Residue Replacements at the Interface of a Nanobody and Phosphoglycolate Phosphatase

The target is phosphoglycolate phosphatase from Roseovarius indicus, an enzyme that removes phosphate from 2-phosphoglycolate; the chain used here may be only one domain of it. The binder is a nanobody, a single antibody domain that meets its target mainly through three loops, CDR1 to CDR3. Every structure and every effect on binding described below is computed, not measured at the bench.

Target sequence: MPITDPLPGLPVLAFDFDGVIADSLGLCTAACRTVAADMGWPGMLPDNPFGELEPVTFEALAETCGLDPHAFAAGVTDHVATTDQCAPLVLGMDHLLGTLSTHAQIHILSASASTVIRRFLDHHGLTPHVTEIHGRDHAGSKTEKLKAILKSHDLRAMIGDATSDMTAAIAAGVPSVGVAWGWQSEDRLTAHGASIVAHSPEELSDHLHRLLQPTR

Starting binder sequence: QVQLVESGGGLVQAGGSLRLSCAASGFTLTILNSHWYRQAPGKEREWVAAIIYVDDDTHYADSVKGRFTISRDNAKNTVYLQMNSLKPEDTAVYYCNVRSISPEFYWYSYWGQGTQVTVSS

A model of the two together, with the target as the first chain:
Amino acid sequence: MPITDPLPGLPVLAFDFDGVIADSLGLCTAACRTVAADMGWPGMLPDNPFGELEPVTFEALAETCGLDPHAFAAGVTDHVATTDQCAPLVLGMDHLLGTLSTHAQIHILSASASTVIRRFLDHHGLTPHVTEIHGRDHAGSKTEKLKAILKSHDLRAMIGDATSDMTAAIAAGVPSVGVAWGWQSEDRLTAHGASIVAHSPEELSDHLHRLLQPTR
Amino acid sequence: QVQLVESGGGLVQAGGSLRLSCAASGFTLTILNSHWYRQAPGKEREWVAAIIYVDDDTHYADSVKGRFTISRDNAKNTVYLQMNSLKPEDTAVYYCNVRSISPEFYWYSYWGQGTQVTVSS
Repeated sequence: MPITDPLPGLPVLAFDFDGVIADSLGLCTAACRTVAADMGWPGMLPDNPFGELEPVTFEALAETCGLDPHAFAAGVTDHVATTDQCAPLVLGMDHLLGTLSTHAQIHILSASASTVIRRFLDHHGLTPHVTEIHGRDHAGSKTEKLKAILKSHDLRAMIGDATSDMTAAIAAGVPSVGVAWGWQSEDRLTAHGASIVAHSPEELSDHLHRLLQPTR
Repeated sequence: QVQLVESGGGLVQAGGSLRLSCAASGFTLTILNSHWYRQAPGKEREWVAAIIYVDDDTHYADSVKGRFTISRDNAKNTVYLQMNSLKPEDTAVYYCNVRSISPEFYWYSYWGQGTQVTVSS
């Protein structure tokens, strides 16, 4: 006797934003350099100041520079939110999100402000593909947000480029899918429990479509 | 083949207790989480409880919190729902759901056939 799936709606895939969908490292690093200079820091941040950082936050970066974490994070967040520049789209993610959105609800879970994410999606024509945005301005940890989705939806994966995405997925009891093109390395993602790591949006698409297929 | 069999339902008076079981057979995949759902006639399905296998963290719908307890016995591949202080509004068919993933990254979501719980006033 077949049992119809009692969960409402399409399955949910949860995506991190920066480094997964948005090629935002350059924009975020430039913002961090500007704010650090404005605060009197005499150094120069590398092209990827986040690669070895744990946690991957502006506050943690400020601590490595001896800067006030709250002032730095607020300054960077404001700089990114008020700039006219929009991060490039990761090549291939528009096609991936377009095809996935016909079979899944796409939720974005990010430390970025929801307004920044919405502006990006509008700019790149991606807004119709995204069901929900859970940005910096929404309460709760990434783990708490994933668990909330799991209670009311058929949540199937968390896709991310940082170790915190992997650990949050594991704690929520869903597959942790890493991407190798983002801010942190494949080796770090694997060490923090990535279930699988994709090396291109095409490879990611293959993995996610398998997750979306009906039970055999 | 994997099968899930719910048991332990029945007719009980308000204020009574029942213990539902969901036994898995033929199961070889790593389980990520398990859930109980319920559906009353003419109503949409309702999530009841979840257990996350990595740390046995448990979660409940507000309507059952404090009255129901989800648990598991890994050795028996069995998930339980202890239902106390039952109310007529708990009357429903109860379904267990087990979610897992294969090493080849295929998603598996298994459902039992359901067990009827009827709470008379």

Residues are numbered sequentially along each chain as shown, not by an antibody scheme. In the starting model, the binder's CDR3 provides much of the contact. Its Phe105 lies among the target's Pro175, Val177, Ile196, His207 and Leu211, while Trp107 covers Arg156, Pro175 and Leu211. Binder Arg99 forms a salt bridge with target Asp154. From CDR2, Ile52 rests on Leu150 and Ala172, Val54 meets Ile170, and Asp57 pairs with Lys147. From CDR1, Leu32 touches Pro175 and Asn33 hydrogen-bonds to the backbone of Gly173. The framework also takes part: Tyr37 sits on Leu7, and Arg45 and Trp111 on Pro6. The site thus combines greasy patches with charged residues.

1. The first variant carries Ile52→Val in CDR2. In the parent sequence, here the starting design, Ile52 rests on target residues Leu150 and Ala172. Annotation for Ile52→Val: predicted affinity-reducing. The parent sequence is kept. The variant's placement is too uncertain for its contacts to be read, but valine is smaller than isoleucine and probably fills this apolar spot less well.

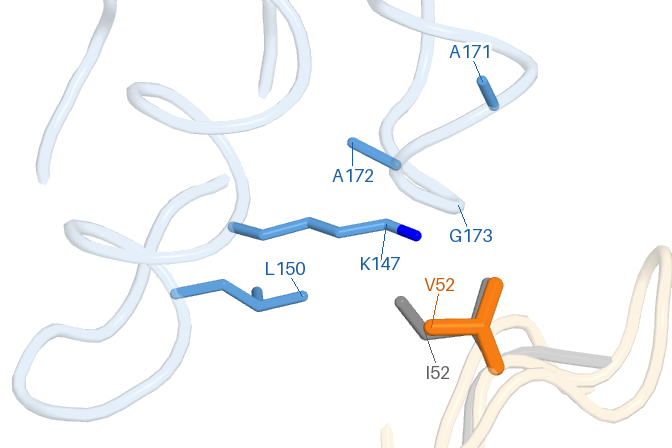
Close-up of Ile52→Val, with the old side chain in gray, the new one in orange and target residues Lys147, Leu150, Ala171, Ala172 and Gly173 in blue. Throughout, dashed lines are the polar contacts of just the one model drawn; the text follows the consensus of the predictions, so the two can differ.

2. The next variant carries Tyr106→Phe in CDR3, which removes only a hydroxyl group. Tyr106 lies against target Arg210. Following Tyr106→Phe, the target is predicted to be bound worse than by the parent sequence, which stays in place. No reliable set of new contacts is available. One inference is that a polar group is useful beside the charged Arg210.

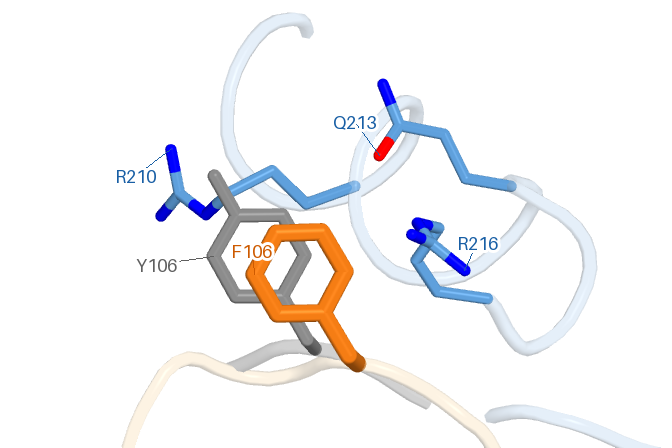
Close-up of Tyr106→Phe near target residues Arg210, Gln213 and Arg216.

3. This variant combines Asp57→Tyr + Ser109→Thr. Asp57, in CDR2, forms a salt bridge with target Lys147; Ser109, in CDR3, hydrogen-bonds through its backbone to Thr215. Per the model, binding after the pair, relative to the parent sequence, moves sharply downward, and neither replacement is kept. The new contacts cannot be read with confidence. Tyrosine lacks the negative charge that pairs with Lys147, a likely cost, but the pair does not show how much each replacement contributes.

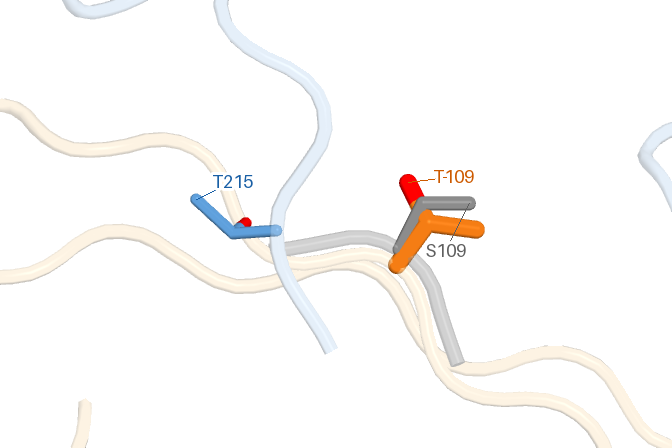
Close-up of Ser109→Thr beside target residue Thr215.

4. Here the replacement is Leu29→Ser, in CDR1, at a position with no steady contact to the target. Annotation for Leu29→Ser: predicted strongly affinity-enhancing. It is carried forward, so the parent sequence now has Ser29. The serine makes no steady contact either. Elsewhere, binder Leu32 gains Gly173 and Val174 and Trp111 gains Leu7, while the salt bridge from Arg99 to Asp154 is lost. The benefit seems indirect, and the contacts do not fully explain its size.

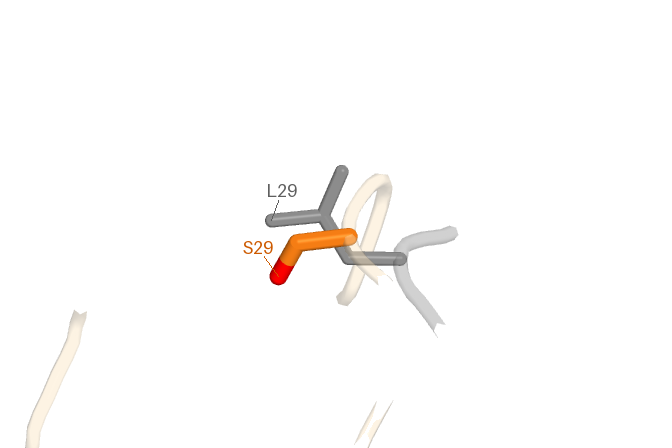
Close-up of Leu29→Ser, with no target residue close enough to be drawn.

5. Ile52→Val is now placed in the Ser29 background, where Ile52 rests on target residues Lys147 and Ala172. Following this replacement, the target is predicted to be bound much worse than by the parent sequence, which is unchanged. Val52 only grazes Leu150, Ala171, Ala172 and Gly173. Binder Trp47 gains a hydrogen bond to the backbone of Lys151 and Arg99 regains its salt bridge with Asp154, but Leu32 loses Val174 and the Glu104 backbone loses its hydrogen bond to Arg210. The smaller side chain again appears to fill the site poorly.

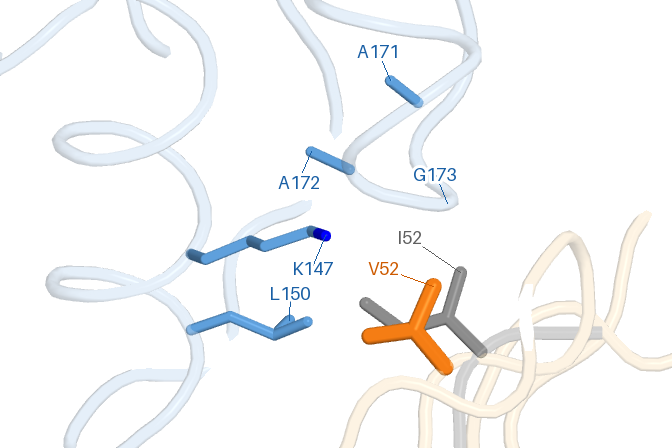
Close-up of Ile52→Val in the Ser29 background, near target residues Lys147, Leu150, Ala171, Ala172 and Gly173.

6. Val54→Tyr exchanges a small CDR2 side chain, which sits on target Ile170, for a large aromatic one. Per the model, binding after Val54→Tyr, relative to the parent sequence, moves downward, and valine is retained. Tyr54 still covers Ile170, but Leu32 loses Gly173 and Arg45 loses its hydrogen bond to the backbone of Asp5. The added bulk may disturb neighboring contacts without earning a new one.

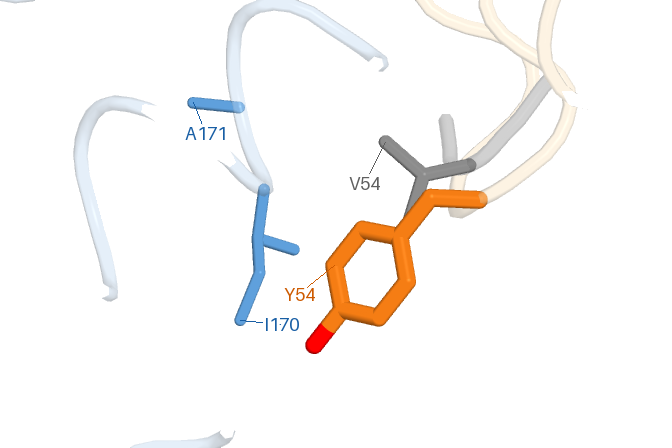
Close-up of Val54→Tyr near target residues Ile170 and Ala171.

7. This variant joins Ile52→Val + Arg99→Thr. Ile52 rests on target Lys147 and Ala172; Arg99, in CDR3, lies loosely near Leu7, Leu150, His153, Asp154 and Leu155. Annotation for the pair: predicted strongly affinity-reducing. Neither replacement enters the parent sequence. The new contacts are unresolved. Ile52→Val alone already gives a large predicted loss in this background, so the share due to threonine, which is shorter and uncharged, remains unknown.

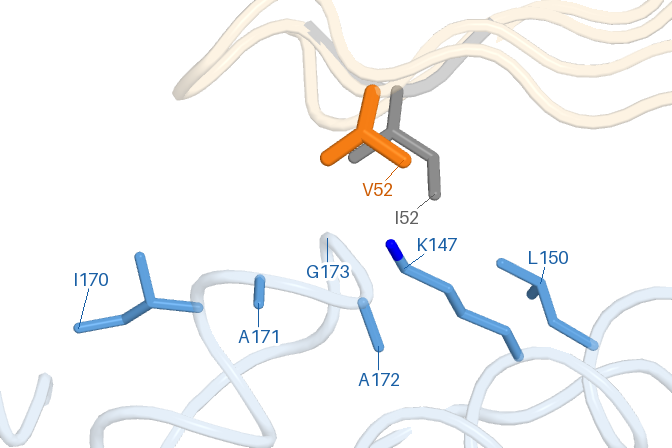
Close-up of Ile52→Val from the paired variant, near target residues Lys147, Leu150, Ile170, Ala171, Ala172 and Gly173.

8. Arg99→Ser tests position 99 by itself, replacing the long, charged side chain that hovers near Asp154 and its neighbors. Following Arg99→Ser, the target is predicted to be bound worse than by the parent sequence, so arginine stays. Ser99 has no steady target contact. Leu32 also loses Gly173 and Val174, and Asn33 loses its hydrogen bond to the backbone of Gly173. Serine has neither the reach nor the positive charge to engage the region around Asp154, which probably matters.

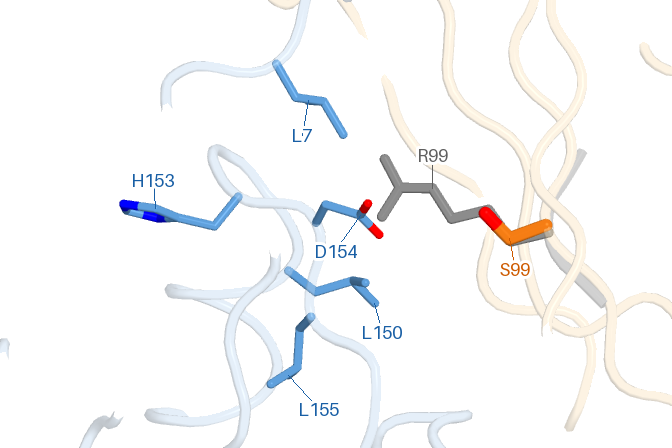
Close-up of Arg99→Ser near target residues Leu7, Leu150, His153, Asp154 and Leu155.

9. Val54→Arg puts a long, positively charged side chain where valine sits on target Ile170. Per the model, binding after Val54→Arg, relative to the parent sequence, moves sharply downward, and Val54 remains. No dependable contacts can be listed for Arg54. A charge beside apolar Ile170 is a likely mismatch.

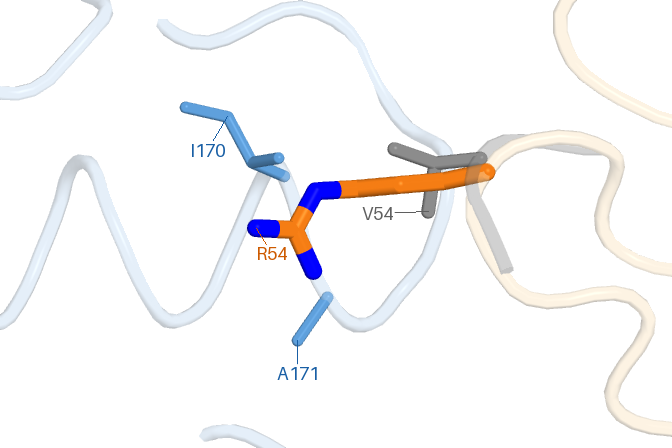
Close-up of Val54→Arg near target residues Ile170 and Ala171.

10. Asp57→Gln keeps a polar side chain in CDR2 but removes the negative charge that forms the salt bridge with target Lys147. Annotation for Asp57→Gln: predicted strongly affinity-reducing. Asp57 is retained. The new contacts are uncertain, yet the chemistry is suggestive: glutamine is polar but neutral, so it cannot replace the charge pairing with lysine.

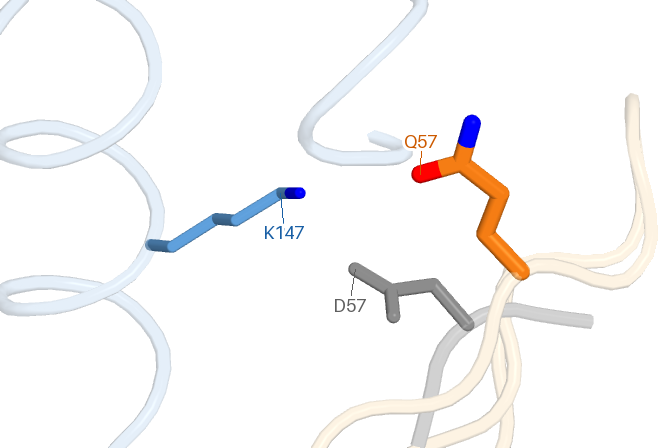
Close-up of Asp57→Gln beside target residue Lys147.

11. Asp56→Gly alters the neighboring CDR2 residue, which has no steady contact with the target. Following Asp56→Gly, the target is predicted to be bound worse than by the parent sequence, which is kept. Gly56 makes no steady contact either. Arg99 gains a hydrogen bond to the backbone of His153, while Ile52 loses its packing on Lys147. That loss hints at an indirect effect within CDR2, but the contacts do not settle the cause.

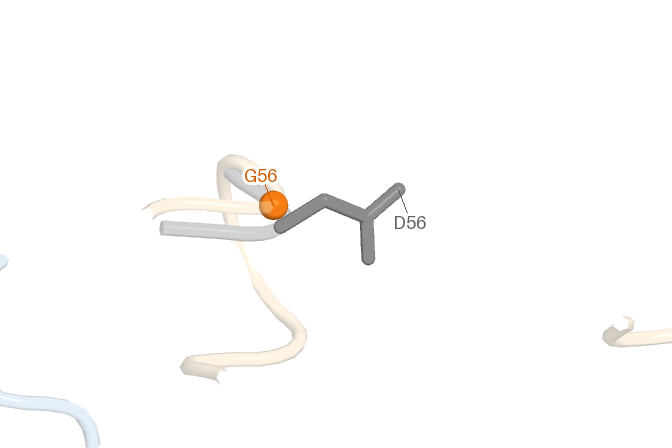
Close-up of Asp56→Gly, with no target residue close enough to be drawn.

12. Tyr106→Glu replaces an aromatic CDR3 residue that lies against target Arg210 and Gln213 with an acidic one. Per the model, binding after Tyr106→Glu, relative to the parent sequence, moves neither up nor down to any clear extent. The parent sequence keeps Tyr106. Glu106 loses steady contact with the target, so the contacts do not explain why binding is expected to hold; its polarity near Arg210 may compensate in part.

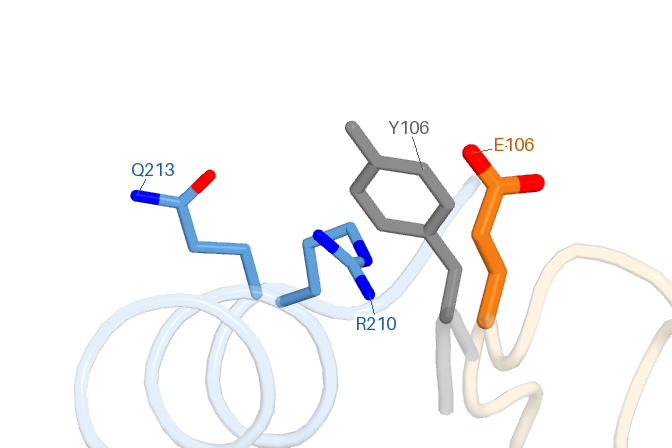
Close-up of Tyr106→Glu near target residues Arg210 and Gln213.

13. Arg99→Gln offers a fairly long, polar but uncharged side chain in place of the arginine near target Asp154. Annotation for Arg99→Gln: predicted strongly affinity-reducing. Arg99 stays. The whole binder shifts in the model, and Gln99 only grazes Asp154 and Arg156. Trp47 gains Leu7, Val54 gains Gly173 and Asp55 forms a salt bridge with Lys147, but Leu32 loses Gly173 and Val174, and Asn33 its hydrogen bond to the backbone of Gly173. Loss of the positive charge is a plausible contributor.

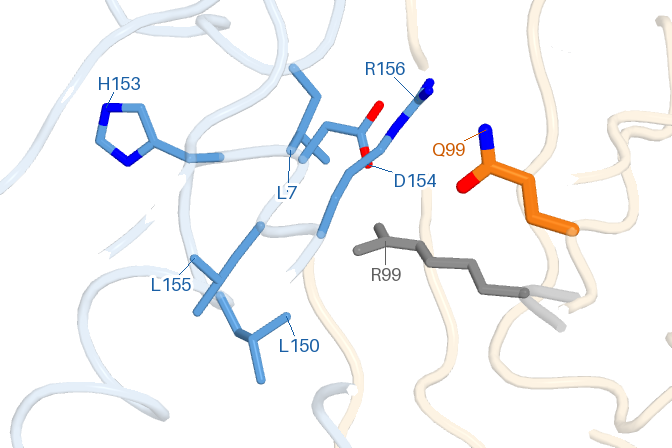
Close-up of Arg99→Gln near target residues Leu7, Leu150, His153, Asp154, Leu155 and Arg156.

14. Ile52→Leu keeps the size and greasiness of the side chain on target Lys147 and Ala172 but changes its branching. Following Ile52→Leu, the target is predicted to be bound much worse than by the parent sequence, which keeps isoleucine. Leu52 still touches Ala172 but not Lys147. Leu32 loses Gly173 and Val174, and Arg45 its hydrogen bond to the backbone of Asp5. Shape, as well as size, seems to matter here.

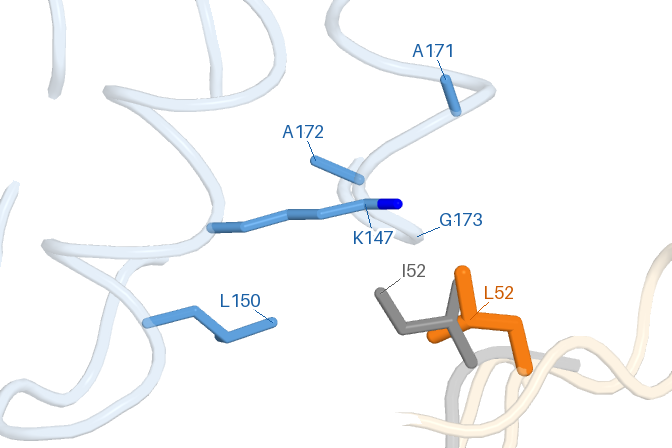
Close-up of Ile52→Leu near target residues Lys147, Leu150, Ala171, Ala172 and Gly173.

15. Trp107→Met exchanges a broad aromatic CDR3 side chain, resting on target Arg156, Pro175 and Leu211, for a flexible, non-aromatic one. Per the model, binding after Trp107→Met, relative to the parent sequence, moves downward, and Trp107 is kept. Met107 touches the same three residues, and Tyr37 gains a hydrogen bond to the backbone of Lys151. However, Leu32 loses Val174 and Ile52 loses Lys147. An aromatic ring may suit this surface better.

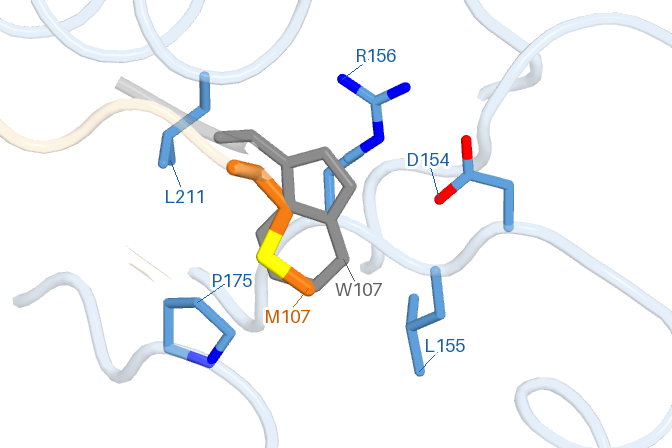
Close-up of Trp107→Met near target residues Asp154, Leu155, Arg156, Pro175 and Leu211.

16. This variant pairs Trp107→Tyr + Tyr108→Ser. Trp107 covers target Arg156, Pro175 and Leu211, and Tyr108 rests on Thr215. Annotation for the pair: predicted affinity-enhancing. Both are carried forward, joining Ser29 in the parent sequence. Tyr107 keeps all three contacts and adds a hydrogen bond to Asp154; Ser108 still touches Thr215. Arg99 gains hydrogen bonds to the backbones of Leu150 and His153, while Leu32 loses Val174. Tyrosine offers both an aromatic ring and a polar group, a likely advantage, though the two replacements are not separated.

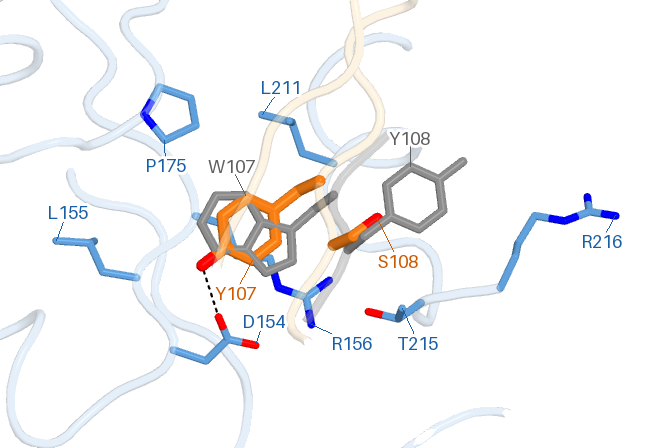
Close-up of Trp107→Tyr + Tyr108→Ser near target residues Asp154, Leu155, Arg156, Pro175, Leu211, Thr215 and Arg216.

17. Ser109→Leu enlarges a CDR3 side chain whose backbone hydrogen-bonds to target Thr215. Following Ser109→Leu, the target is predicted to be bound better than by the parent sequence, and Leu109 is carried forward. The backbone bond remains, and Leu109 now packs against Asp154. Tyr37 gains Lys151 and a hydrogen bond to the backbone of Leu150; His59 exchanges its packing on Lys151 for a hydrogen bond to Lys147; Tyr107 gives up its bond to Asp154. The larger side chain probably helps by covering more of the target.

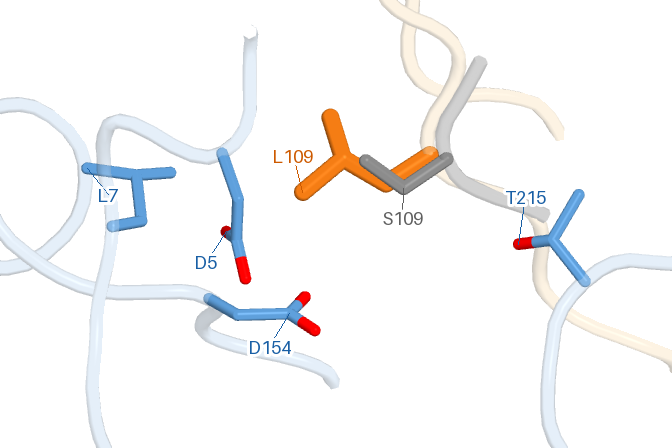
Close-up of Ser109→Leu near target residues Asp5, Leu7, Asp154 and Thr215.

The best design overall is this last variant, which joins Leu29→Ser, Trp107→Tyr, Tyr108→Ser and Ser109→Leu. Its predicted binding is far better than that of the starting design.

Final binder sequence: QVQLVESGGGLVQAGGSLRLSCAASGFTSTILNSHWYRQAPGKEREWVAAIIYVDDDTHYADSVKGRFTISRDNAKNTVYLQMNSLKPEDTAVYYCNVRSISPEFYYSLYWGQGTQVTVSS

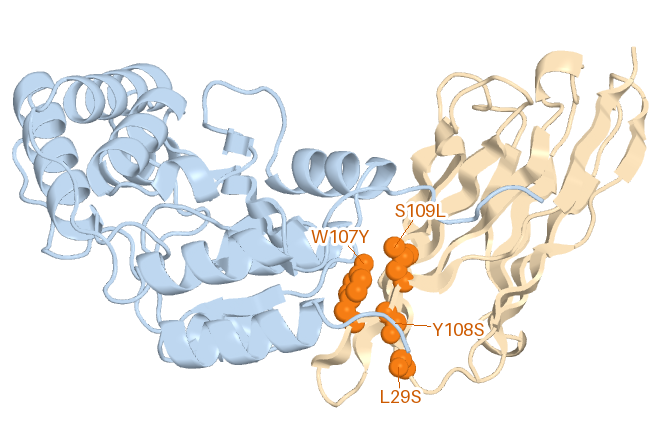
The whole final complex, with the target in pale blue, the binder in pale orange and the side chains that differ from the start as orange spheres.

What does this target want from a binder? In CDR2, the predictions favor isoleucine at position 52, against Lys147 and the alanines at 171 and 172; both valine and leucine are disfavored. Position 54 calls for a small, apolar side chain on Ile170, without the bulk of tyrosine or the charge of arginine. Position 57 needs a negative charge for Lys147, and neutral glutamine is a poor substitute. Asp56 is also best left alone, although it has no steady contact itself.

In CDR3, the predictions favor a long, positively charged arginine at position 99, near Asp154 and the backbones of Leu150 and His153; serine and glutamine each weaken predicted binding. Position 107 suits an aromatic side chain over Arg156, Pro175 and Leu211. Tyrosine does well there together with Ser108, but their separate contributions are unknown. Leucine at position 109 adds contact with Asp154 while the backbone still bonds to Thr215. Position 106 is less clear: glutamate is predicted to match tyrosine, whereas phenylalanine, tried in the starting design, is not.

Serine at position 29 brings a large predicted gain without touching the target, a reminder that residues outside the contact surface can matter. Phe105, among Val177, Ile196 and Leu211, was never varied, so its importance is inferred from its contacts alone. Overall, the predictions favor matching charge at Lys147 and near Asp154, keeping closely fitted apolar side chains in CDR2, and avoiding replacements that remove either.